# Side-chain swaps in a nanobody against a DUF7007 domain-containing protein

The target, a DUF7007 domain-containing protein from Oscillospiraceae: MNWNMILPPETSPWGSVQYCEKVASGIFSVSTASHGGIMVYSELSPLFLPTAWNCGFSFSGWRCFEEDCDAPIVIRELLDRGVLCAPHGMSRAEYEHTIDQSIQHHHPKYWNARVRHEVRVHAAIKRAEEKFR

The starting nanobody, numbered sequentially like the target: QVQLVETGGGLVQAGGSLRLSCATSGFNIRTSDNGWYRQAPGKERELVASIQFFGLFYYADSVKGRFTISRDNAKNTISLEMNSLKPDDTAVYYCNIQRRFQGEENNWGQGTQVTVSS

Structure prediction before any mutation:
Amino acid sequence: MNWNMILPPETSPWGSVQYCEKVASGIFSVSTASHGGIMVYSELSPLFLPTAWNCGFSFSGWRCFEEDCDAPIVIRELLDRGVLCAPHGMSRAEYEHTIDQSIQHHHPKYWNARVRHEVRVHAAIKRAEEKFR
Amino acid sequence: QVQLVETGGGLVQAGGSLRLSCATSGFNIRTSDNGWYRQAPGKERELVASIQFFGLFYYADSVKGRFTISRDNAKNTISLEMNSLKPDDTAVYYCNIQRRFQGEENNWGQGTQVTVSS
Repeated sequence: MNWNMILPPETSPWGSVQYCEKVASGIFSVSTASHGGIMVYSELSPLFLPTAWNCGFSFSGWRCFEEDCDAPIVIRELLDRGVLCAPHGMSRAEYEHTIDQSIQHHHPKYWNARVRHEVRVHAAIKRAEEKFR
Repeated sequence: QVQLVETGGGLVQAGGSLRLSCATSGFNIRTSDNGWYRQAPGKERELVASIQFFGLFYYADSVKGRFTISRDNAKNTISLEMNSLKPDDTAVYYCNIQRRFQGEENNWGQGTQVTVSS
């Protein structure tokens, strides 16, 4: 499927949608009267670490990440892949610190899995750089 | 068009309190990054507090435990409650809204002066 053609979700697990903003192709920020979160089109699962994906829940063709506690998982995954950057007025370090503190508190299993993945990726890059000197 | 109007600044004694308010119009503030910045004379504008579009709050270390950012979606307002004010909090305070996903829109108010006397 062409991900640029993915339309915003028509329904939400948090009630009637009042506002919806595209974060990236197939990824939307959704706001309802008193709640909201991030909805990720289900076919985008390969863009996420499995442990990140498992922090969300499925709803009508979407993987949903509740605001506050779960949505930072999506932000961290997009930062890691260069899809998202820090907002104007915050350094990348400040932005990451805020997000990562929430993740470590609410999702320590995901955080530990991500740390192991990053170590593995870093080691692989170093080995490749040494081979091609 | 997004419009921002700050109110609530003034002169206050050290240890006092103020509540800043930012009236917004042009879209729902729930899906944007909302923040309060300040600029003291001779310093760069700095982020004081924000509400991120995904629900997390940020506070600068210098204001943690003393300042509280909030928003009222029905009134489309963003507020900063400032307690235990110090002379170092003296600055012009600016309300900010960023709609990062619509061409990097970054909207500022005109600012409101806060002066904390010792």

However plausible, the structures and binding effects described here are computed predictions, not measurements.

## Y to F at position 58

The binder's Y58, in CDR2, rests against target M90 and hydrogen-bonds to E94. The predicted consequence of this swap for complex formation is a gain, and the variant becomes the template, the best design so far. F58 keeps M90 and adds target Y95, T98 and I99. Shedding the hydroxyl probably lets the ring settle into this largely nonpolar patch.

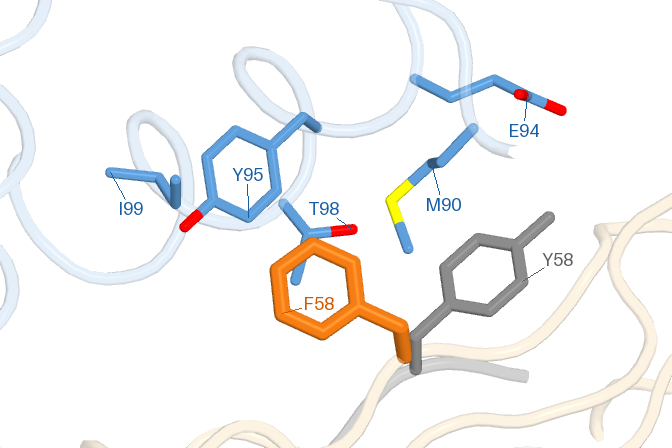
Y to F at position 58 (old side chain gray, new orange), with target M90, E94, Y95, T98 and I99 in blue. These views use one predicted model apiece and draw its polar contacts as dashes; a bond that most other predictions lack is treated as absent in the text.

## F to Y at position 58, R to V at position 100

Binder F58 occupies that patch, while R100 in CDR3 touches target P87 and hydrogen-bonds to Y95 and the C85 backbone. Together, these swaps make for a far worse predicted binder. Y58 returns to target M90 and E94, and V100 touches only V23. Reversing the earlier gain probably compounds the loss of arginine's hydrogen bonds.

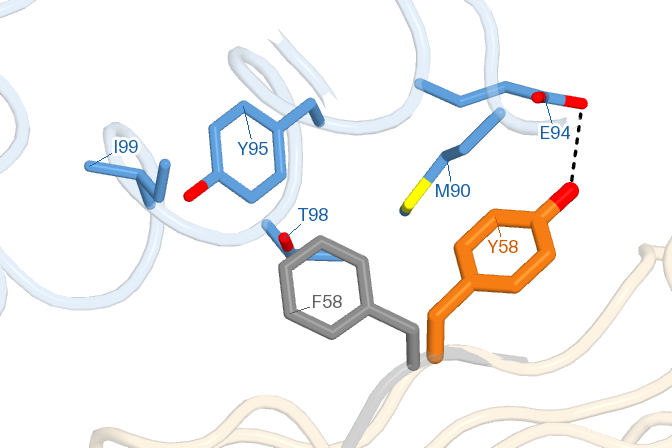
F to Y at position 58, near target M90, E94 and Y95.

## F to Y at position 53, F to R at position 58

In CDR2, F53 contacts target V23, S29, I38 and I75, and F58 covers the M90 patch. If both swaps are introduced, the predicted verdict is severe impairment. The binder cannot be placed reliably. A hydroxyl or a charge may be costly to bury in these nonpolar surroundings.

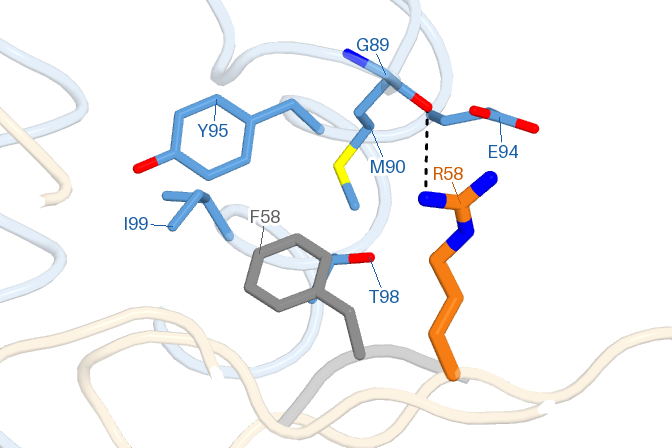
F to R at position 58, near target M90, Y95 and I99.

## F to L at position 54, N to F at position 106

F54 in CDR2 lies among target P72, I75, Y95 and I99, with a backbone-to-backbone hydrogen bond to D68. N106 in CDR3 touches target H88. With both replaced, predicted affinity falls sharply. No dependable complex emerges. Leucine may underfill the ring's pocket, though the added bulk at 106 could also contribute.

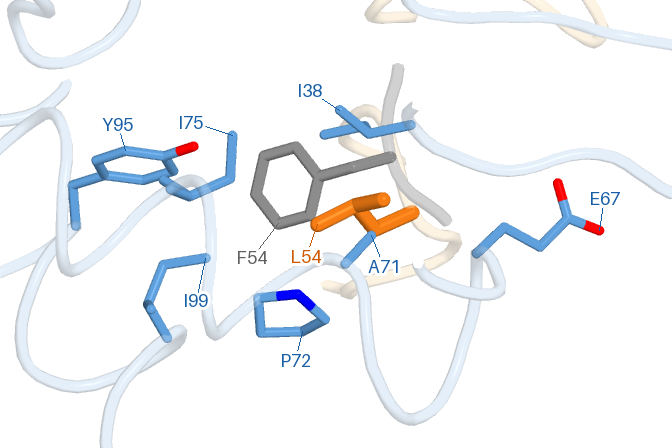
F to L at position 54, among target P72, I75, Y95 and I99.

## G to T at position 55

The binder's G55, in CDR2, only grazes target D68. The modelled consequence of the swap is a large loss, with the binding arrangement left uncertain. So slight a contact does not explain this. Threonine's branching next to the backbone may distort the turn between binder F54 and L56.

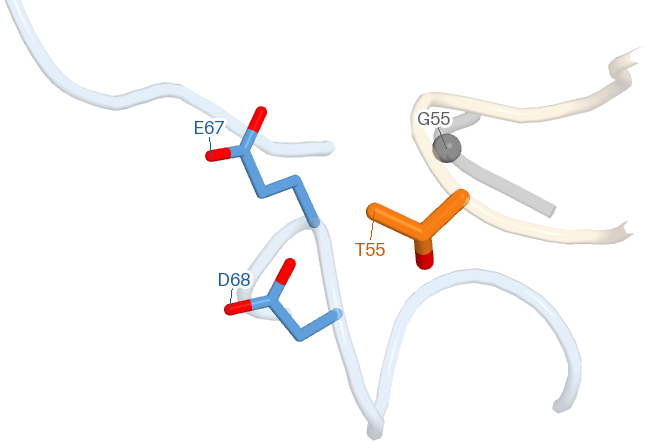
G to T at position 55, beside target E67 and D68.

## F to V at position 53

Binder F53 spans target V23, S29, I38 and I75. Valine makes for a much worse predicted binder. V53 holds no lasting contact, and the neighbouring F54 trades target P72, Y95 and I99 for I38 and A71. The ring at 53 apparently both fills space and positions its neighbour.

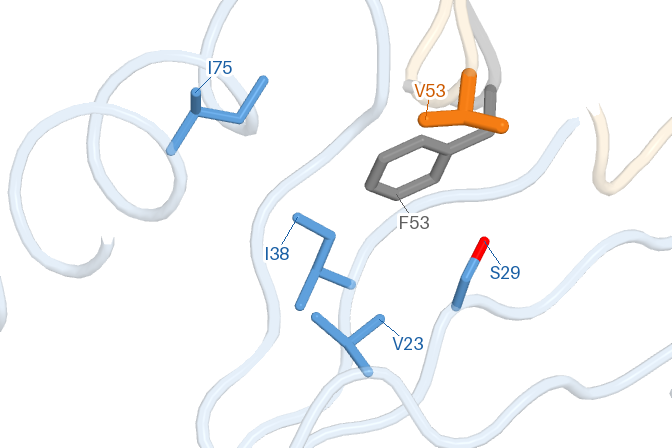
F to V at position 53, with target V23, S29, I38 and I75.

## R to L at position 30, Q to R at position 52

R30 in CDR1 touches target S31 and hydrogen-bonds to the backbones of T32 and H35, while Q52 in CDR2 meets Y95. The computed verdict on this pair is severe impairment, and no convincing placement is found. Leucine cannot make arginine's side-chain hydrogen bonds, and R52 would bring charge toward a nonpolar patch. Either could be responsible.

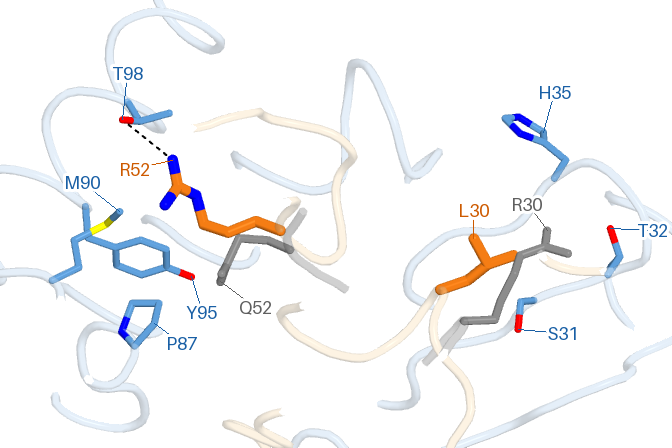
R to L at position 30 and Q to R at position 52, with target S31, T32, H35 and Y95.

## F to L at position 54, L to Y at position 56

Binder F54 fills the pocket around target I75, and L56, also in CDR2, contacts P72, T98, I99 and S102. With both swaps, predicted affinity drops steeply and the complex is poorly defined. This repeat failure of L54 suggests that the ring matters, but tyrosine could also crowd the adjoining helices.

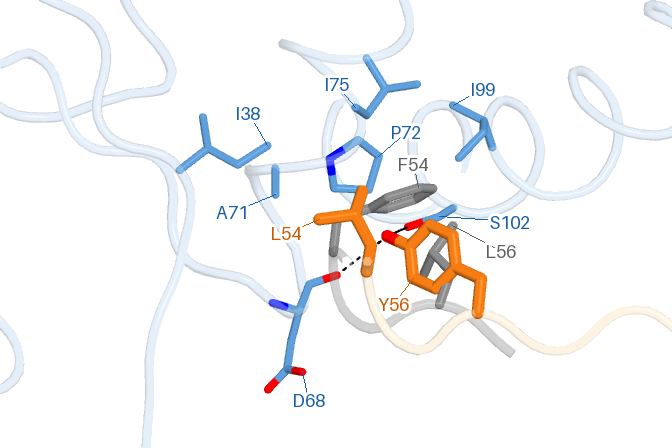
F to L at position 54 and L to Y at position 56, near target P72, I75, I99 and S102.

## L to S at position 56

Binder L56 bridges two target helices, from P72 to T98, I99 and S102. For complex formation, serine brings a large predicted loss. S56 merely brushes target D68, P72 and T98, and binder F58 loses Y95. Serine seems too small and polar to cover this surface.

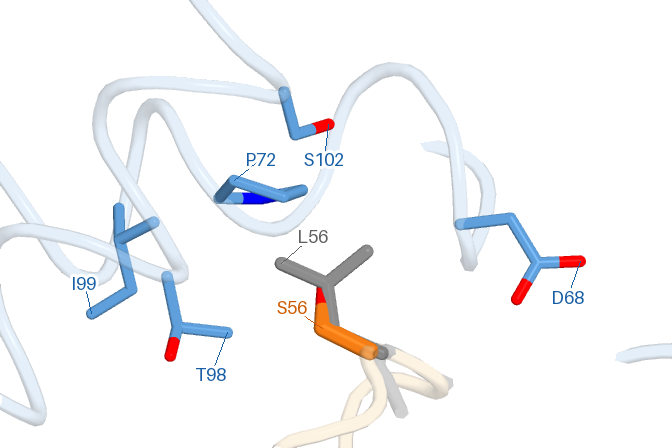
L to S at position 56, with target P72, T98, I99 and S102.

## F to L at position 53, Q to E at position 98

F53 sits by target V23 and I75, while Q98 in CDR3 touches P87 and H88 and hydrogen-bonds to the H88 backbone. The swaps yield a far worse predicted binder. E98 preserves its contacts, but L53 makes none consistently, and binder F54 loses target P72 and Y95. The resemblance to V53 implicates the missing ring, without clearing the new charge.

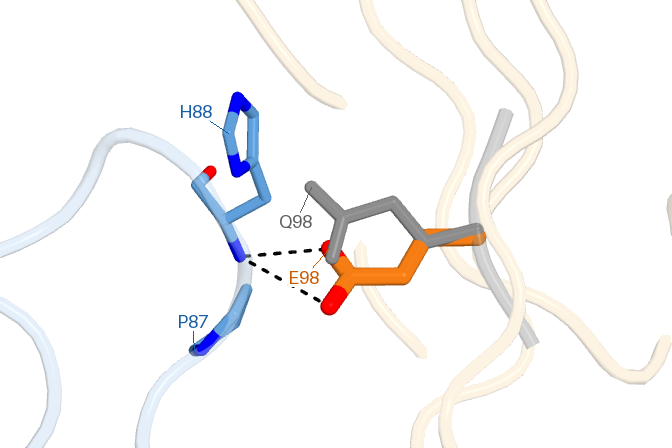
Q to E at position 98, beside target P87 and H88.

## N to F at position 28, Q to V at position 98

N28 in CDR1 leans on target Y19, and Q98 holds the P87–H88 loop. If both are swapped, the expected verdict is impairment. F28 still meets Y19, whereas V98 disengages, and the binder's framework Y37 loses its own hydrogen bond to the H88 backbone. A weakened hold on this loop is the likelier cause.

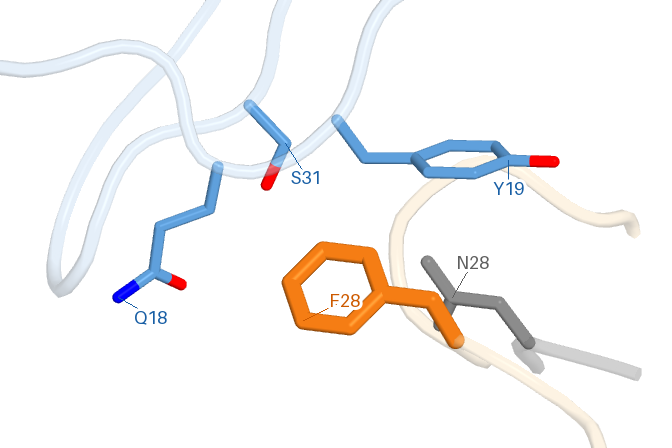
N to F at position 28, near target Q18, Y19 and S31.

## N to S at position 28, R to N at position 100

Binder N28 touches target Y19, and R100 reaches C85, P87 and Y95. With these swaps introduced, predicted affinity falls. S28 retains Y19, but N100 finds no stable partner. Although polar, asparagine is probably too short to replace arginine.

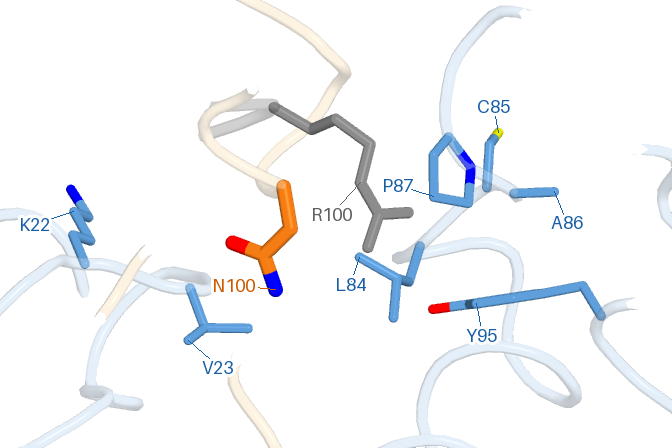
R to N at position 100, near target C85, P87 and Y95.

## G to R at position 55, F to I at position 101

G55 skims target D68, while F101 in CDR3 lies against K22, V23 and L84. The computed consequence is a large loss, with no trustworthy model of the complex. Arginine may disturb the CDR2 turn, or isoleucine may cover less surface than the ring; the effects cannot be separated.

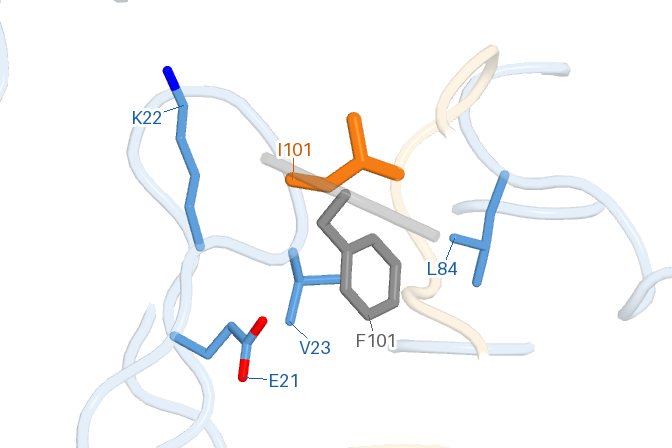
F to I at position 101, with target K22, V23 and L84.

## Q to L at position 52, Q to E at position 102

Binder Q52 contacts target Y95, and Q102 in CDR3 only brushes E21 and K22. The pair makes for a better predicted binder and becomes the template. L52 keeps Y95, and E102 forms a salt bridge with K22, although binder F58 exchanges target Y95 and T98 for E94. Nonpolar packing and charge pairing are both plausible sources of the gain.

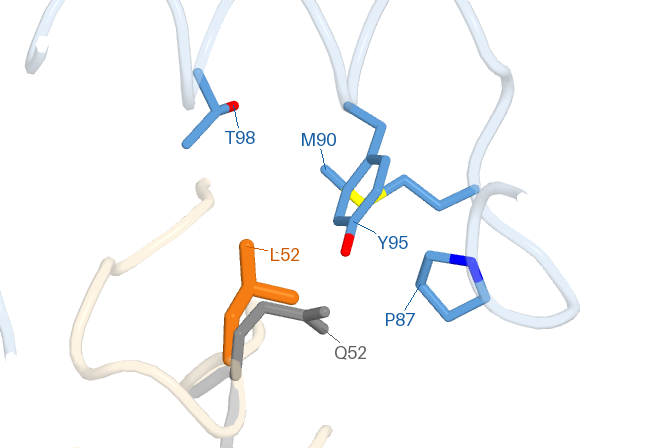
Q to L at position 52, near target M90 and Y95.

## L to M at position 56

Binder L56 now touches target D68, P72, T98, I99 and S102. If methionine is introduced, the predicted verdict is impairment. M56 keeps these partners except D68, while binder R100 loses its hydrogen bond to target Y95. The local contacts explain little, but leucine's more compact, less flexible shape may fit better.

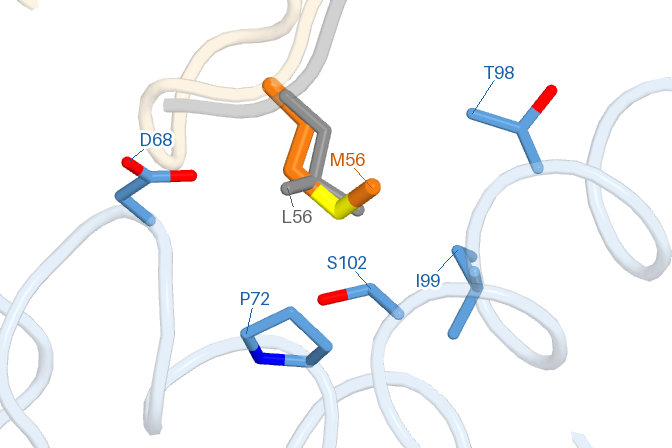
L to M at position 56, with target D68, P72, T98, I99 and S102.

## G to N at position 55

Binder G55 again has only a glancing contact with target D68. With asparagine, predicted affinity holds about steady, and the template is retained. N55 meets target E67, while binder R30 gains a salt bridge to E67 but loses contacts with Q18, Y19 and T32. Asparagine adopts glycine-like turn conformations more readily than threonine or arginine, which may explain the tolerance.

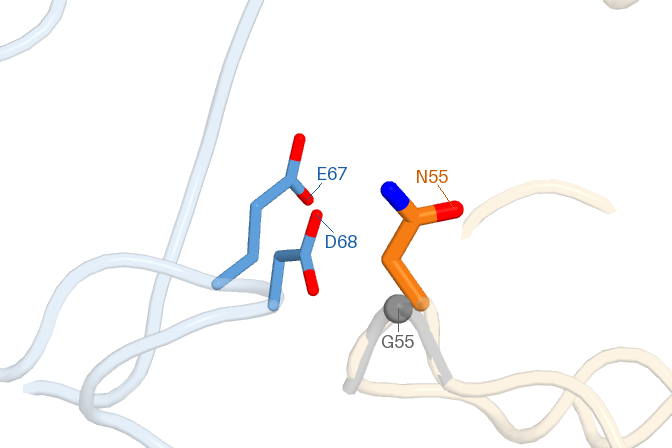
G to N at position 55, beside target E67 and D68.

## T to N at position 31, N to Q at position 106

T31 in CDR1 rests on target Y19, and N106 now only grazes H88. The predicted consequence is a gain, making this variant the template. N31 touches target E21 and hydrogen-bonds to S29, including its backbone, and to S31. Q106 lies more fully against H88. An amide seems suited to this serine-bearing strand, though glutamine's extra reach may share the credit.

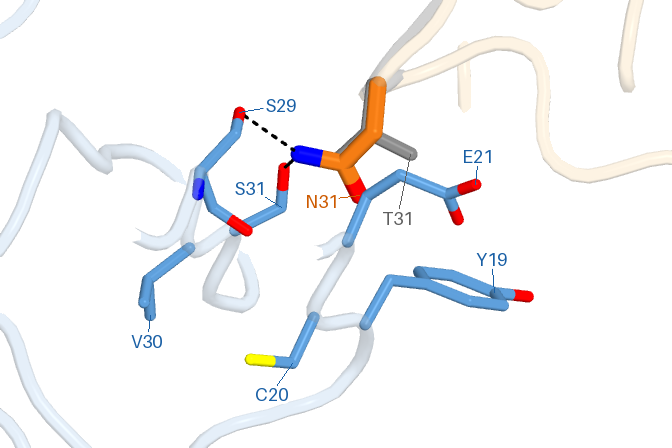
T to N at position 31, with target Y19, E21, S29 and S31.

## F to L at position 53, R to Q at position 100

Binder F53 contacts target V23, S29 and I75, and R100 holds C85, P87 and Y95. These swaps give a worse predicted binder. L53 only skims S29, and Q100 keeps just the hydrogen bond to Y95. Both replacements appear to lack the reach of the originals.

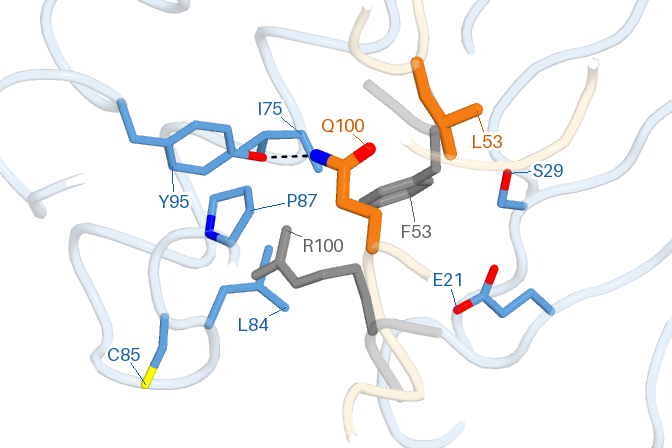
R to Q at position 100 and F to L at position 53, with target S29, I75, C85, P87 and Y95.

## What the target wants from a binder

The best design carries T to N at position 31, Q to L at 52, Y to F at 58, Q to E at 102 and N to Q at 106. It is predicted to bind far better than the start, with a confidently modelled interface.

Its sequence is: QVQLVETGGGLVQAGGSLRLSCATSGFNIRNSDNGWYRQAPGKERELVASILFFGLFFYADSVKGRFTISRDNAKNTISLEMNSLKPDDTAVYYCNIQRRFEGEEQNWGQGTQVTVSS

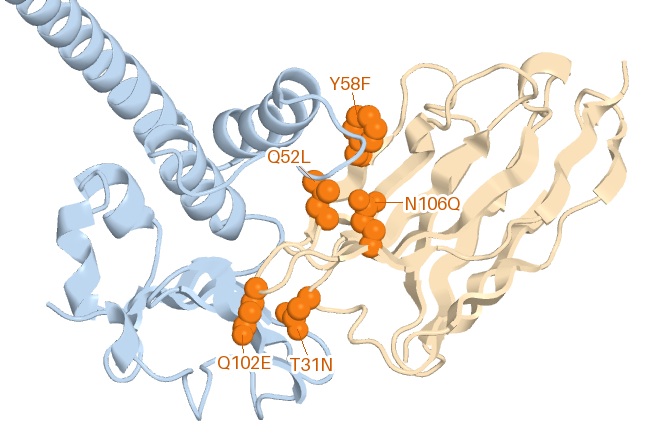
The final complex, with the target pale blue, the binder pale orange and side chains that differ from the start as orange spheres.

The predictions favor a hydrophobic CDR2: phenylalanine at 53 against target V23 and I75, phenylalanine at 54 among P72, I75, Y95 and I99, leucine at 56 across the helices, and phenylalanine at 58 on M90. Single swaps support the choices at 53, 56 and 58. Leucine at 52 and phenylalanine at 54 and 101 also suit nonpolar surfaces, but their evidence comes from paired swaps.

Around this core, the predictions favor polar side chains that reach their partners. Binder R30 and N31 engage the target stretch from S29 to H35, Y37 and Q98 bond to the H88 backbone, and Q106 rests on H88. Binder R99 pairs with target E21, and R100 links C85 to Y95. E102 is retained, although its salt bridge to target K22 is not evident in the final model.

The predictions argue against shrinking the side chains at binder positions 53, 54, 56 and 100, placing a hydroxyl or charge at 58, removing the hydrogen-bonding group at 98, and putting threonine in the turn at 55, where glycine or asparagine serves.